Worked trials on a minibinder for a surface-adhesin protein E-like domain

The target is the surface-adhesin protein E-like domain-containing protein from Caulobacteraceae, perhaps one domain of it: MRPAAAALIAIATVASSGLASAQSSYLWEELGSSDGMTVSYNPLTVRHTDGQVSFLEKVSFASPVPISNGKKMSYYTVEMTIACAADTYAHANYTVYGGDGDVIPNVQDPTPAGMNPIPPEGAPIAFKAKFCK
The binder is a minibinder of 71 residues, and its starting sequence is: MDEKKVKKFAKKAIKLLKKPPGKKNTDKLRKLLKDNKKKVAAVVKEPELYMDDIQLMKFLMAPKDYGIPIN

Structure prediction before any mutation:
């Protein structure tokens, strides 16, 4: 009987082959949306270290946004770090994606480098409320 | 939508985006964007008419109320 179990064992080893497959296969959890923009994060990327929390954030656009190289941005991802006690956050490692999931290179992060004050509204304050005790 | 009016709006938004981050400047920008939703849509539809890529990313990343509950 178990030819499916032998193939399932191979499938199960892929599924159970550890944290790497779990990281890649997990969903974006939506925090909210407004004006055709949806903010999400990947729960498998959440790390708590020394009063800071970091995770991968995604901002998706209901209507892809044209950029100067003739491509349209469907979403971007960025690593966000929140310093809970200091009430500051940082962005790093922006990646911009087109409609087919292609990476669009050389889109610069417009925010200042380093840790910056969390604004009174927007994604950073919402993530602070979610992750900081 | 009159392109000239959208350009005026975009210039206002860019000026606010240049100011230091903080509650007062964020509230002004949020209100400007909220009060001009049609012009925001016009910018997003053809951003090359109004903004370069860096300005556009600042414009799109500006703090907004995403309807996310805060507890």
């Amino acid at each position: 009987m178990r030819p499916a179990a032998a193939a399932l064992i191979a499938i199960a080893t892929v599924a159970s082959s550890g944290l790497a497959s779990a990281q890649s296969s997990y969903l974006w959890e939506e925090l909210g949306s407004s004006d055709g923009m949806t903010v999400s994060y990947n729960p498998l990327t959440v790390r708590h270290t020394d009063g800071q929390v970091s995770f991968l954030e995604k901002v998706s656009f209901a209507s892809p946004v044209p950029i100067s190289n003739g491509k349209k941005m469907s979403y971007y991802t960025v690593e966000m770090t929140i310093a809970c006690a200091a009430d500051t956050y940082a962005h790093a490692n922006y990646t911009v994606y087109g409609g087919d999931g292609d990476v669009i290179p050389n889109v610069q992060d417009p925010t200042p480098a380093g840790m910056n004050p969390i604004p009174p509204e927007g994604a950073p304050i919402a993530f602070k409320a979610k992750f900081c005790k | 939508m009159d392109e000239k009016k959208v350009k005026k709006f975009a210039k206002k938004a860019i000026k606010l985006l240049k100011k230091p981050p903080g509650k007062k400047n964020t509230d002004k920008l949020r209100k400007l964007l909220k009060d001009n939703k049609k012009k925001v849509a016009a910018v997003v539809k053809e951003p090359e008419l109004y903004m370069d890529d860096i300005q556009l990313m600042k414009f799109l990343m500006a703090p907004k109320d995403y309807g996310i509950p805060i507890n």

Every verdict on binding below comes from a computed prediction about the interface, and the structures are modelled too; nothing here is measured.

The site on the target combines strand residues, among them F61, V65, P66, I67, S68, M73, Y76 and H91, with loop residues such as Y94, V107, Q108 and P110. It is largely nonpolar and rich in aromatic rings and prolines. In the starting model, the binder's helix 4 does most of the work. Its L56 and L60 cover the target's V65, with L60 also on F61. Its M57 reaches M73, Y76, V107 and P110, while M61 lies against H91 and Y94. Binder D53 hydrogen-bonds to S68, and K58 rests on P110. Each trial makes two swaps in the best design so far.

1. Q: In terms of predicted binding, is the variant with K to W at position 23 and I to M at position 68 an improvement or a regression over the best design so far?
A: A regression, a plain one by prediction, so the starting design stays the best so far. K23 is in the binder's helix 2 and I68 in its C-terminal loop, and neither has a steady contact with the target beforehand. The model settles on no reliable placement for the variant, so the contacts don't explain the result.

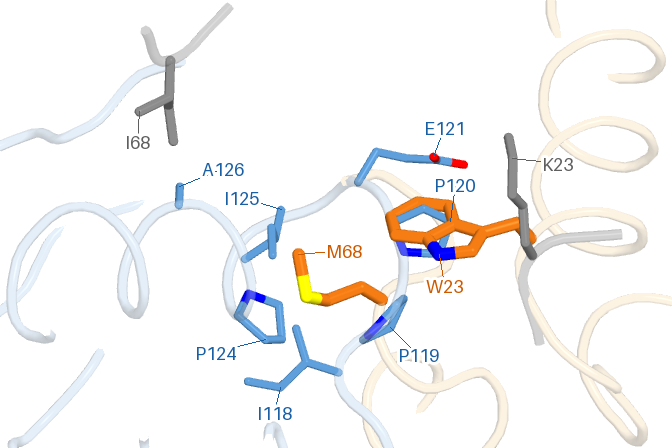
Close-up of the swap from K to W at position 23 and I to M at position 68, laid onto the earlier design's pose, with the old side chains in gray, the new ones in orange and target residues including P119, P120, E121 and P124 in blue. Throughout, dashed lines are the polar contacts of just the one model drawn; some don't hold up in repeat predictions, and the text doesn't count them.

2. Q: Good or bad for predicted binding: M to I at position 61 together with I to M at position 68?
A: Bad, and by a large margin in the prediction; the best design so far is unchanged. M61, on helix 4, lies against the target's H91 and Y94, while I68 has no steady contact. No trustworthy pose emerges for the variant. Isoleucine is shorter and stiffer than methionine, so it may cover those two rings less well, though the swap at 68 could share the blame.

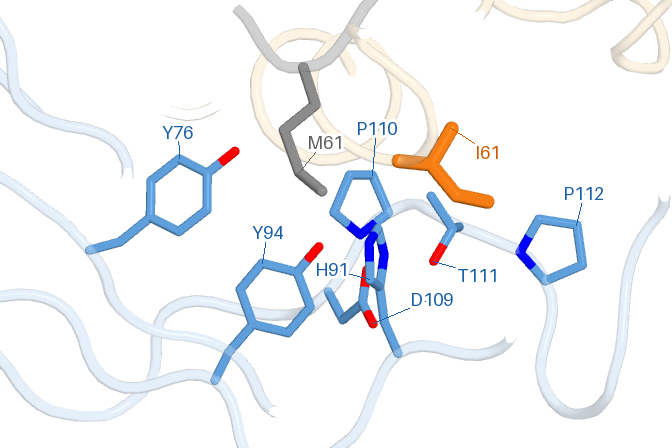
Close-up of the swap from M to I at position 61, laid onto the earlier design's pose, with target residues Y76, H91, Y94 and P110 among those drawn.

3. Q: If G to S at position 22 and I to V at position 54 were made, would you call the result a stronger or weaker binder, as predicted?
A: Stronger, with a large predicted gain, and both swaps are carried forward. Position 22 is in a loop and touches nothing steadily before or after. On helix 4, I54 packs against the target's Q108, and V54 keeps that contact and adds P110. At the binder's C-terminus, I70 now packs on the target's D35 and the backbone of N71 hydrogen-bonds to it. Less helpfully, binder D65 comes near the target's E57, which has the same charge. These changes are modest beside the size of the gain, so they explain it only in part.

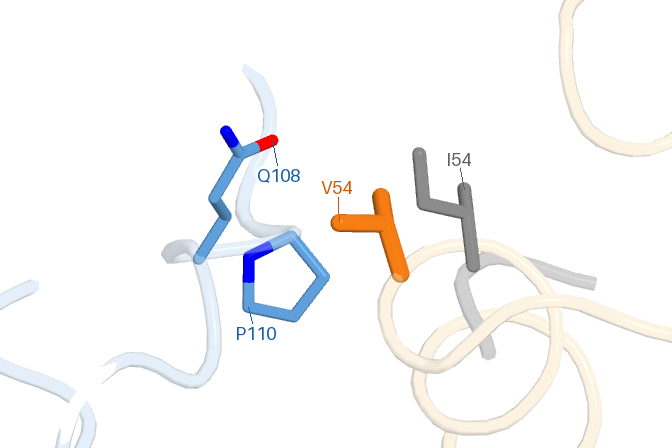
Close-up of the swap from I to V at position 54, with target residues Q108 and P110.

4. Q: Predicted gain, loss or no change from K to E at position 45 and M to Q at position 57?
A: Loss, and a large one in the prediction, so neither swap is kept. Position 45, on helix 3, only grazes the target's P66 with either residue. On helix 4, M57 packs on M73, Y76, Y94 and P110; Q57 gives up M73 and Y76, hydrogen-bonds to Y94 and packs on V107 and P110. Elsewhere the binder gains a salt bridge from K34 to the target's E121 but loses I70's contact with D35. With gains and losses this mixed, the contacts don't account for so steep a drop.

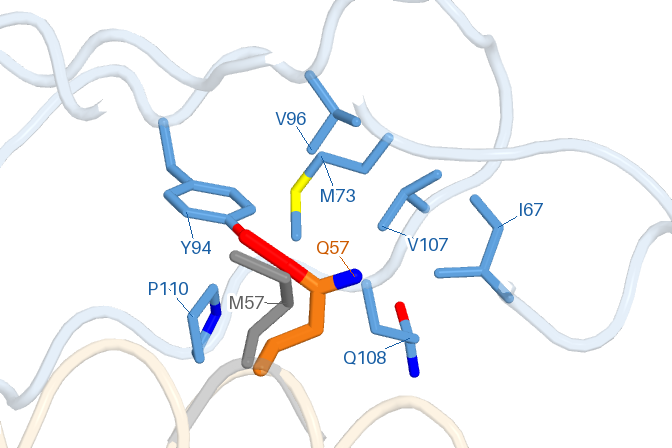
Close-up of the swap from M to Q at position 57, with target residues M73, Y94, V107 and P110 among those drawn.

5. Q: Suppose someone swapped in Q for T at position 26 and Q for M at position 57. Would that be a predicted upgrade for binding?
A: Yes, an upgrade, plainly so in the prediction, and both swaps are carried forward. On helix 2, T26 touches nothing steadily, while the side chain of Q26 hydrogen-bonds to the backbone of the target's P117. Q57 packs on Y94 and P110 and hydrogen-bonds to N106. K34 now forms a salt bridge with the target's E121. A likely reason is that glutamine, longer than threonine, can reach the loop at P117. Q57 was also in the losing pair of trial 4, so it is not ruinous in itself, but its own share of this gain is unknown.

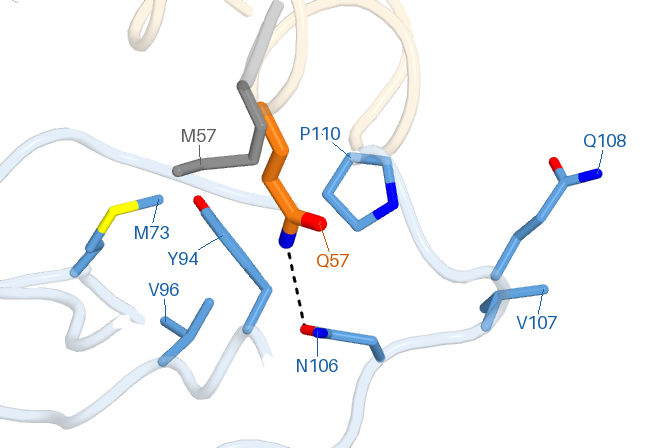
Close-up of the swap from M to Q at position 57, with target residues Y94, N106, V107 and P110 among those drawn.

6. Q: Classify the predicted effect on interface affinity of E to V at position 48 and Q to W at position 57: enhancing, neutral, or detrimental?
A: Detrimental, strongly so by prediction, and the best design so far stands. Loop residue E48 only brushes the target's P66. Q57 is busier, packing on Y94 and P110 and hydrogen-bonding to N106. The variant has no dependable modelled pose. Tryptophan is much bulkier than glutamine or the earlier methionine, so it may not fit at 57, but the trial doesn't separate the two swaps.

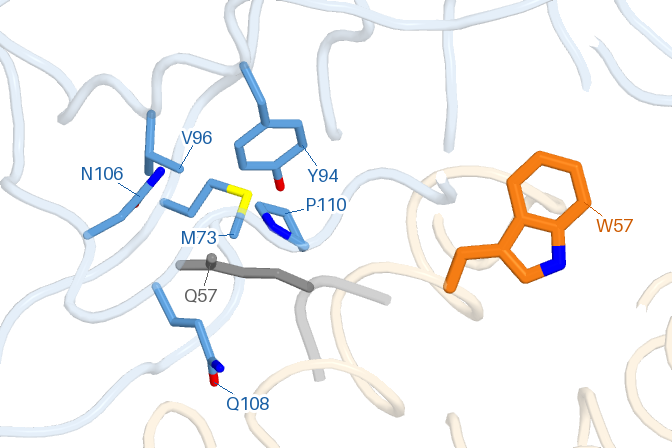
Close-up of the swap from Q to W at position 57, laid onto the earlier design's pose, with target residues M73, Y94, N106 and P110 among those drawn.

7. Q: Is the variant with V to Q at position 54 and I to W at position 68 predicted to be an improvement or a regression over the best design so far?
A: A regression, and a large one by prediction; nothing is carried forward. V54 packs on the target's Q108, and I68, in the C-terminal loop, lightly meets S34 and M37. No clear placement is found for the variant. The bulk of tryptophan at 68 may be hard to accommodate, although the swap at 54 cannot be cleared.

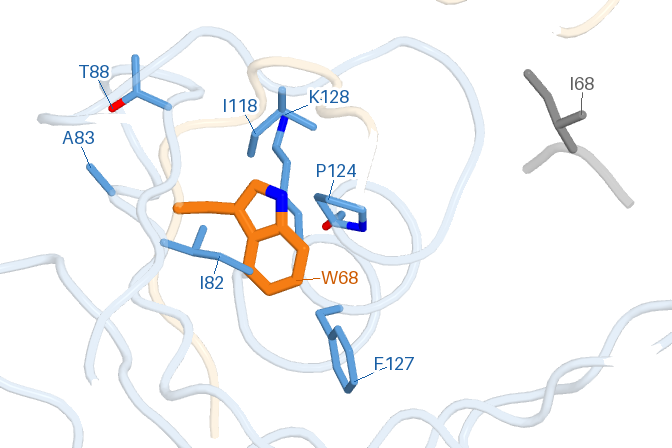
Close-up of the swap from I to W at position 68, laid onto the earlier design's pose, with target residues I118, P124 and F127 among those drawn.

8. Q: Good or bad for binding, as predicted: P to Y at position 21 with Q to M at position 26?
A: Bad, with a large predicted drop, so P21 and Q26 remain. In the loop before helix 2, Y21 packs on the target's P112 and N116 just as P21 does. At 26 the hydrogen bond to the backbone of P117 disappears, and M26 packs on P119 instead. Binder I70 also loses its contacts with D35, G36 and M37. Methionine's nonpolar side chain can't replace glutamine's hydrogen bond, which probably contributes.

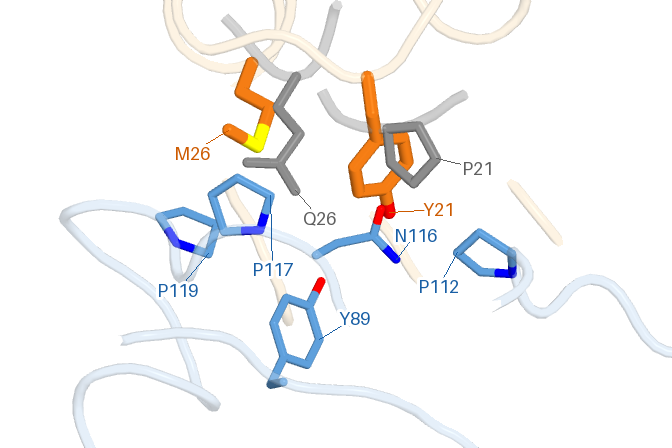
Close-up of the swaps from P to Y at position 21 and Q to M at position 26, with target residues P112, N116, P117 and P119 among those drawn.

9. Q: If R to Y at position 30 and K to W at position 58 were made, would the result be a stronger or weaker binder by prediction?
A: Weaker, by a wide predicted margin, and the best design so far is kept. R30, on helix 2, packs on the target's P120, and K58, on helix 4, packs on P110. The variant's pose is too uncertain to read. Both swaps remove a positive charge and put in a bulky ring, which may be the trouble, but the trial can't say at which position.

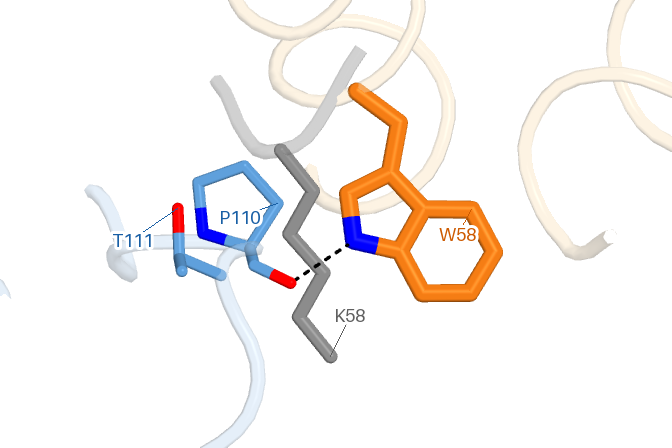
Close-up of the swap from K to W at position 58, with target residues P110 and T111.

10. Q: Predicted gain, loss or no change from D to T at position 52 and P to L at position 63?
A: Gain, a plain one in the prediction, and both swaps are carried forward. Position 52, in the loop before helix 4, has no steady contact with either residue. Position 63, on helix 4, only skims the target's M37 before and after. The one new contact is elsewhere, where binder Q57 now packs on the target's M73. That is too little to explain the improvement, and neither swap can claim it alone.

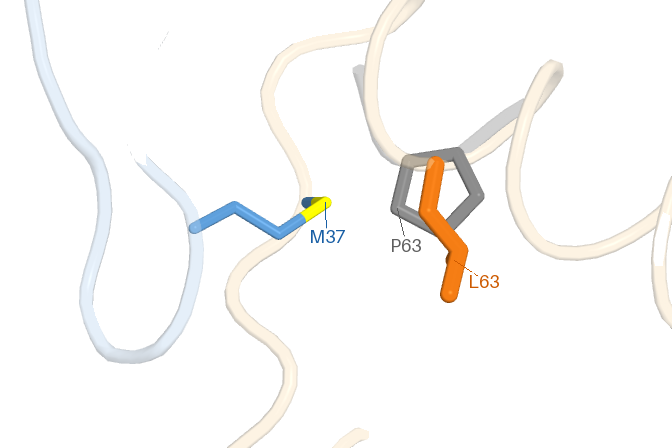
Close-up of the swap from P to L at position 63, with target residue M37.

11. Q: Suppose someone swapped in N for K at position 34 and V for D at position 65. Would that be a predicted upgrade for binding?
A: No, a downgrade, and a large one by prediction, so both old residues stay. On helix 2, K34 forms a salt bridge with the target's E121. On helix 4, D65 hydrogen-bonds to Y89 and packs on Y89 and P124. The variant yields no pose worth interpreting. Asparagine is uncharged and can't keep the salt bridge, a likely part of the cost, though the swap at 65 is mixed in.

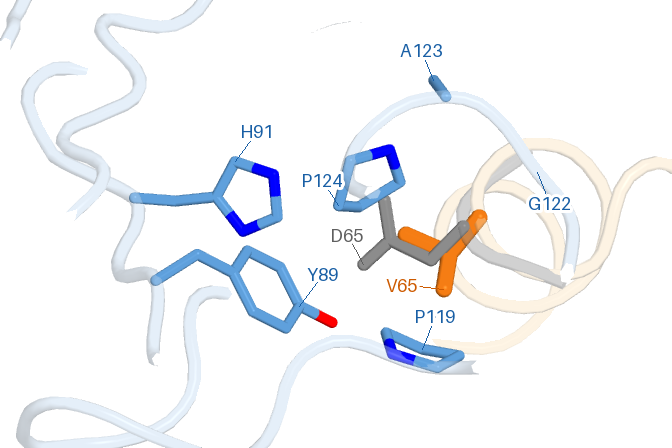
Close-up of the swap from D to V at position 65, laid onto the earlier design's pose, with target residues Y89, H91, A123 and P124 among those drawn.

12. Q: Classify the predicted effect on interface affinity of M to Y at position 61 and Y to A at position 66: enhancing, neutral, or detrimental?
A: Detrimental, and strongly so in the prediction; the best design so far is unchanged. M61 packs on the target's Y76, H91, Y94 and T111. Y61 gains a hydrogen bond to H91 and contacts with P110 and P112, but loses Y76 and Y94. Near the end of helix 4, Y66 packs on P119, whereas A66 has only faint contact with E121 and G122. Alanine is probably too small to cover P119, but the two swaps can't be told apart here.

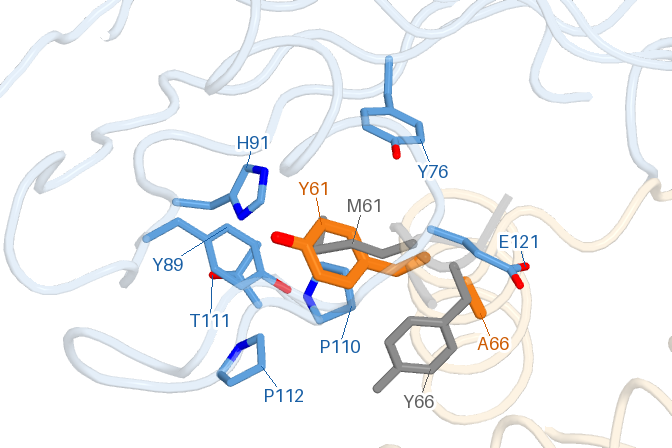
Close-up of the swaps from M to Y at position 61 and Y to A at position 66, with target residues Y76, H91, P110 and E121 among those drawn.

13. Q: Is the variant with K to H at position 58 and M to Q at position 61 predicted to be an improvement or a regression?
A: A regression, again a large one by prediction, and neither swap is kept. K58 starts on the target's P110, and M61 on Y76, H91, Y94 and T111. In the new model both positions face a different part of the target: H58 packs on Y26, P43 and L44 and hydrogen-bonds to the backbone of Y26, and Q61 packs on Y26. Glutamine is more polar than methionine and may hold the original ring-lined patch less well, though H58 may matter as much.

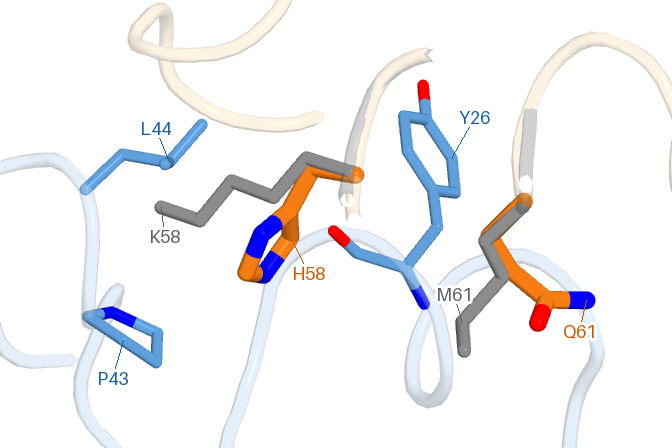
Close-up of the swaps from M to Q at position 61 and K to H at position 58, with the old binder laid onto the new pose and target residues Y26, P43 and L44.

14. Q: Good or bad for predicted binding: D to F at position 65 and N to R at position 71?
A: Bad, by a large predicted margin, so D65 and N71 stay. D65 hydrogen-bonds to the target's Y89 and packs on P124, while N71, the last residue of the binder, hydrogen-bonds to D35. The variant can't be placed with any confidence. Phenylalanine is far larger than aspartate and may crowd this spot, but the effect of R71 is not isolated.

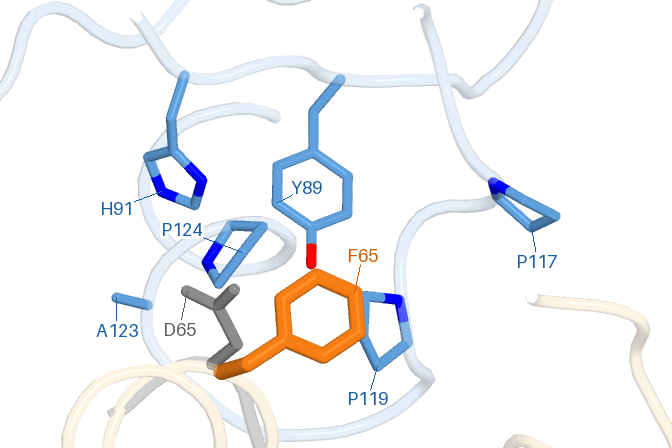
Close-up of the swap from D to F at position 65, laid onto the earlier design's pose, with target residues Y89, H91, A123 and P124 among those drawn.

15. Q: If K to R at position 58 and L to V at position 60 were made, would you predict a stronger or weaker binder?
A: Neither; the prediction is comparable to before, and the best design so far is retained. R58 keeps the target's P110 and adds P112, and V60 stays on F61 as L60 does. Meanwhile binder Q57 loses its contacts with M73 and V107 and its hydrogen bond to Y94. Both swaps are conservative, one keeping the positive charge and the other a nonpolar side chain, which may be why so little changes overall.

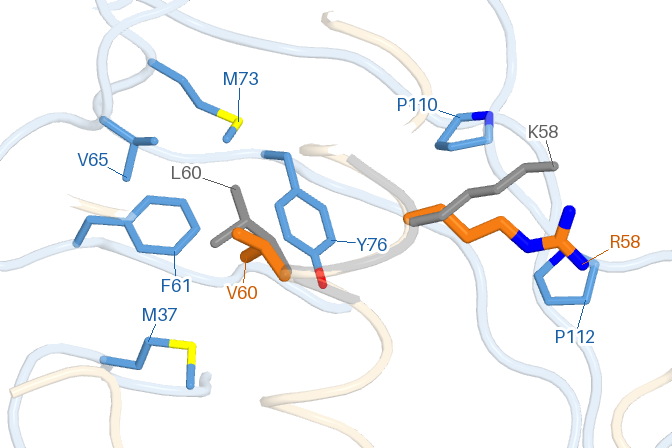
Close-up of the swaps from L to V at position 60 and K to R at position 58, with target residues F61, M73, P110 and P112 among those drawn.

16. Q: Predicted gain, loss or no change from E to Q at position 48 and D to A at position 65?
A: No change to speak of in the prediction, so the swaps are not carried forward. Position 48 only grazes the target's P66 either way. A65 loses the hydrogen bond to Y89 but still packs on P124. Binder Q57 trades its hydrogen bond to Y94 for one to N106, and L60 picks up M73. Alanine is small enough to sit here without crowding, which may help the pair hold level.

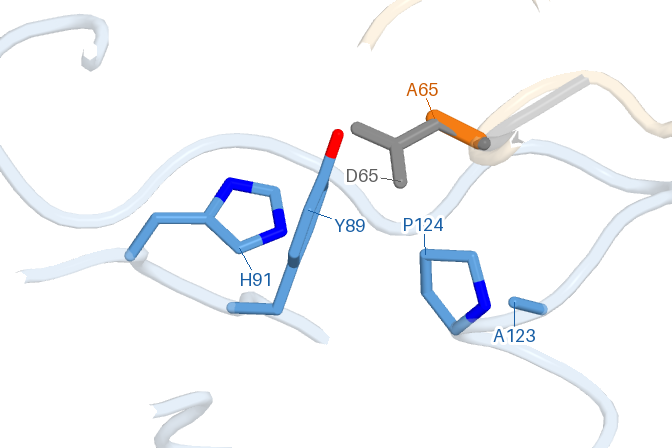
Close-up of the swap from D to A at position 65, with target residues Y89, H91, A123 and P124.

17. Q: Suppose someone swapped in E for V at position 54 and S for K at position 64. Would that be a predicted upgrade for binding?
A: No, more of a wash by prediction, and the best design so far stays as it is. E54 packs on the target's Q108 just as V54 does. K64, late in helix 4, has a salt bridge with E57 and a hydrogen bond to H91; S64 is too short and uncharged to keep the salt bridge, and the hydrogen bond goes too. What remains is packing on V59 and a backbone-to-backbone hydrogen bond with A123. New contacts from L60 to M73 and M61 to P110 may offset the loss.

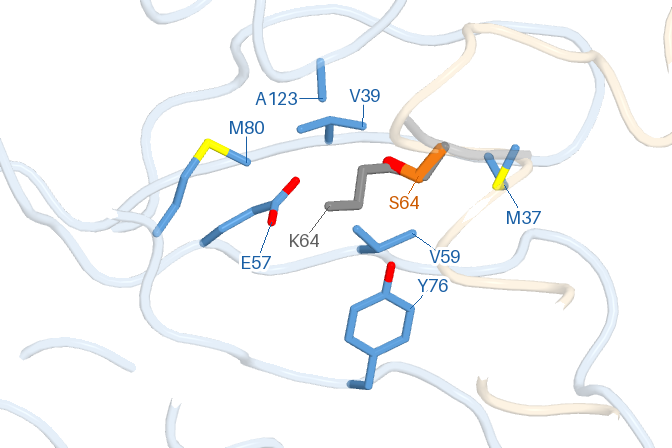
Close-up of the swap from K to S at position 64, with target residues E57, V59, Y76 and A123 among those drawn.

The best design overall is the one reached in trial 10: MDEKKVKKFAKKAIKLLKKPPSKKNQDKLRKLLKDNKKKVAAVVKEPELYMTDVQLQKFLMALKDYGIPIN

It differs from the start by S22, Q26, T52, V54, Q57 and L63. It is predicted to bind far better than the starting design, and its modelled interface is a confident one.

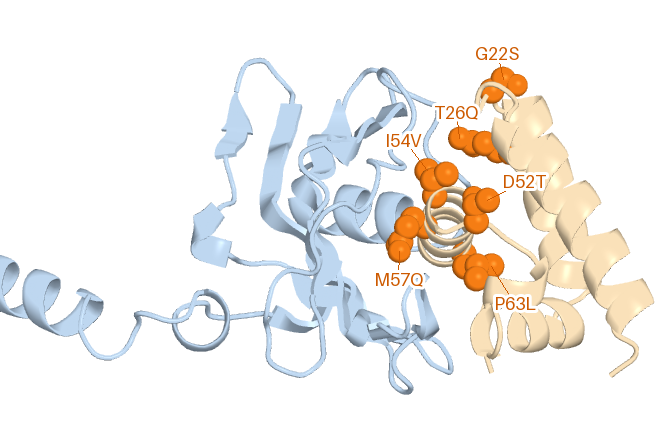
The whole final complex, with the target in pale blue, the binder in pale orange and the side chains that differ from the start as orange spheres.

What does this target want from a binder? The predictions favor a helix laid across its nonpolar strands and the loop around P110. Position 61 carries much of that contact and appears to want a long, flexible, nonpolar side chain: methionine stays, while isoleucine, tyrosine and glutamine each sit in a losing pair. Position 60 needs a nonpolar residue facing F61, and leucine and valine look interchangeable. Position 57 accepts glutamine, which can pack and hydrogen-bond among Y94, N106 and P110, whereas tryptophan appears in a large loss. Position 58 seems to prefer a positive charge beside P110, since arginine holds level while tryptophan and histidine come with losses.

Around this center, the predictions favor a hydrogen-bonding glutamine at 26 to meet the backbone of P117, and a lysine at 34 to pair with E121. Tyrosine at 66 is probably worth keeping for P119. Position 65 tolerates aspartate or alanine, but valine and phenylalanine both fall in losing pairs, so added bulk there looks risky. Positions 54 and 64 are more forgiving: glutamate at 54 and serine at 64 together cost almost nothing, though glutamine at 54 was part of a losing pair.

The main things to avoid are large aromatic swaps into settled positions and the loss of a charge or hydrogen bond that has a clear partner. Some doubt remains throughout, because every trial changes two residues at once, and two of the gains, trials 3 and 10, are larger than their contacts can explain.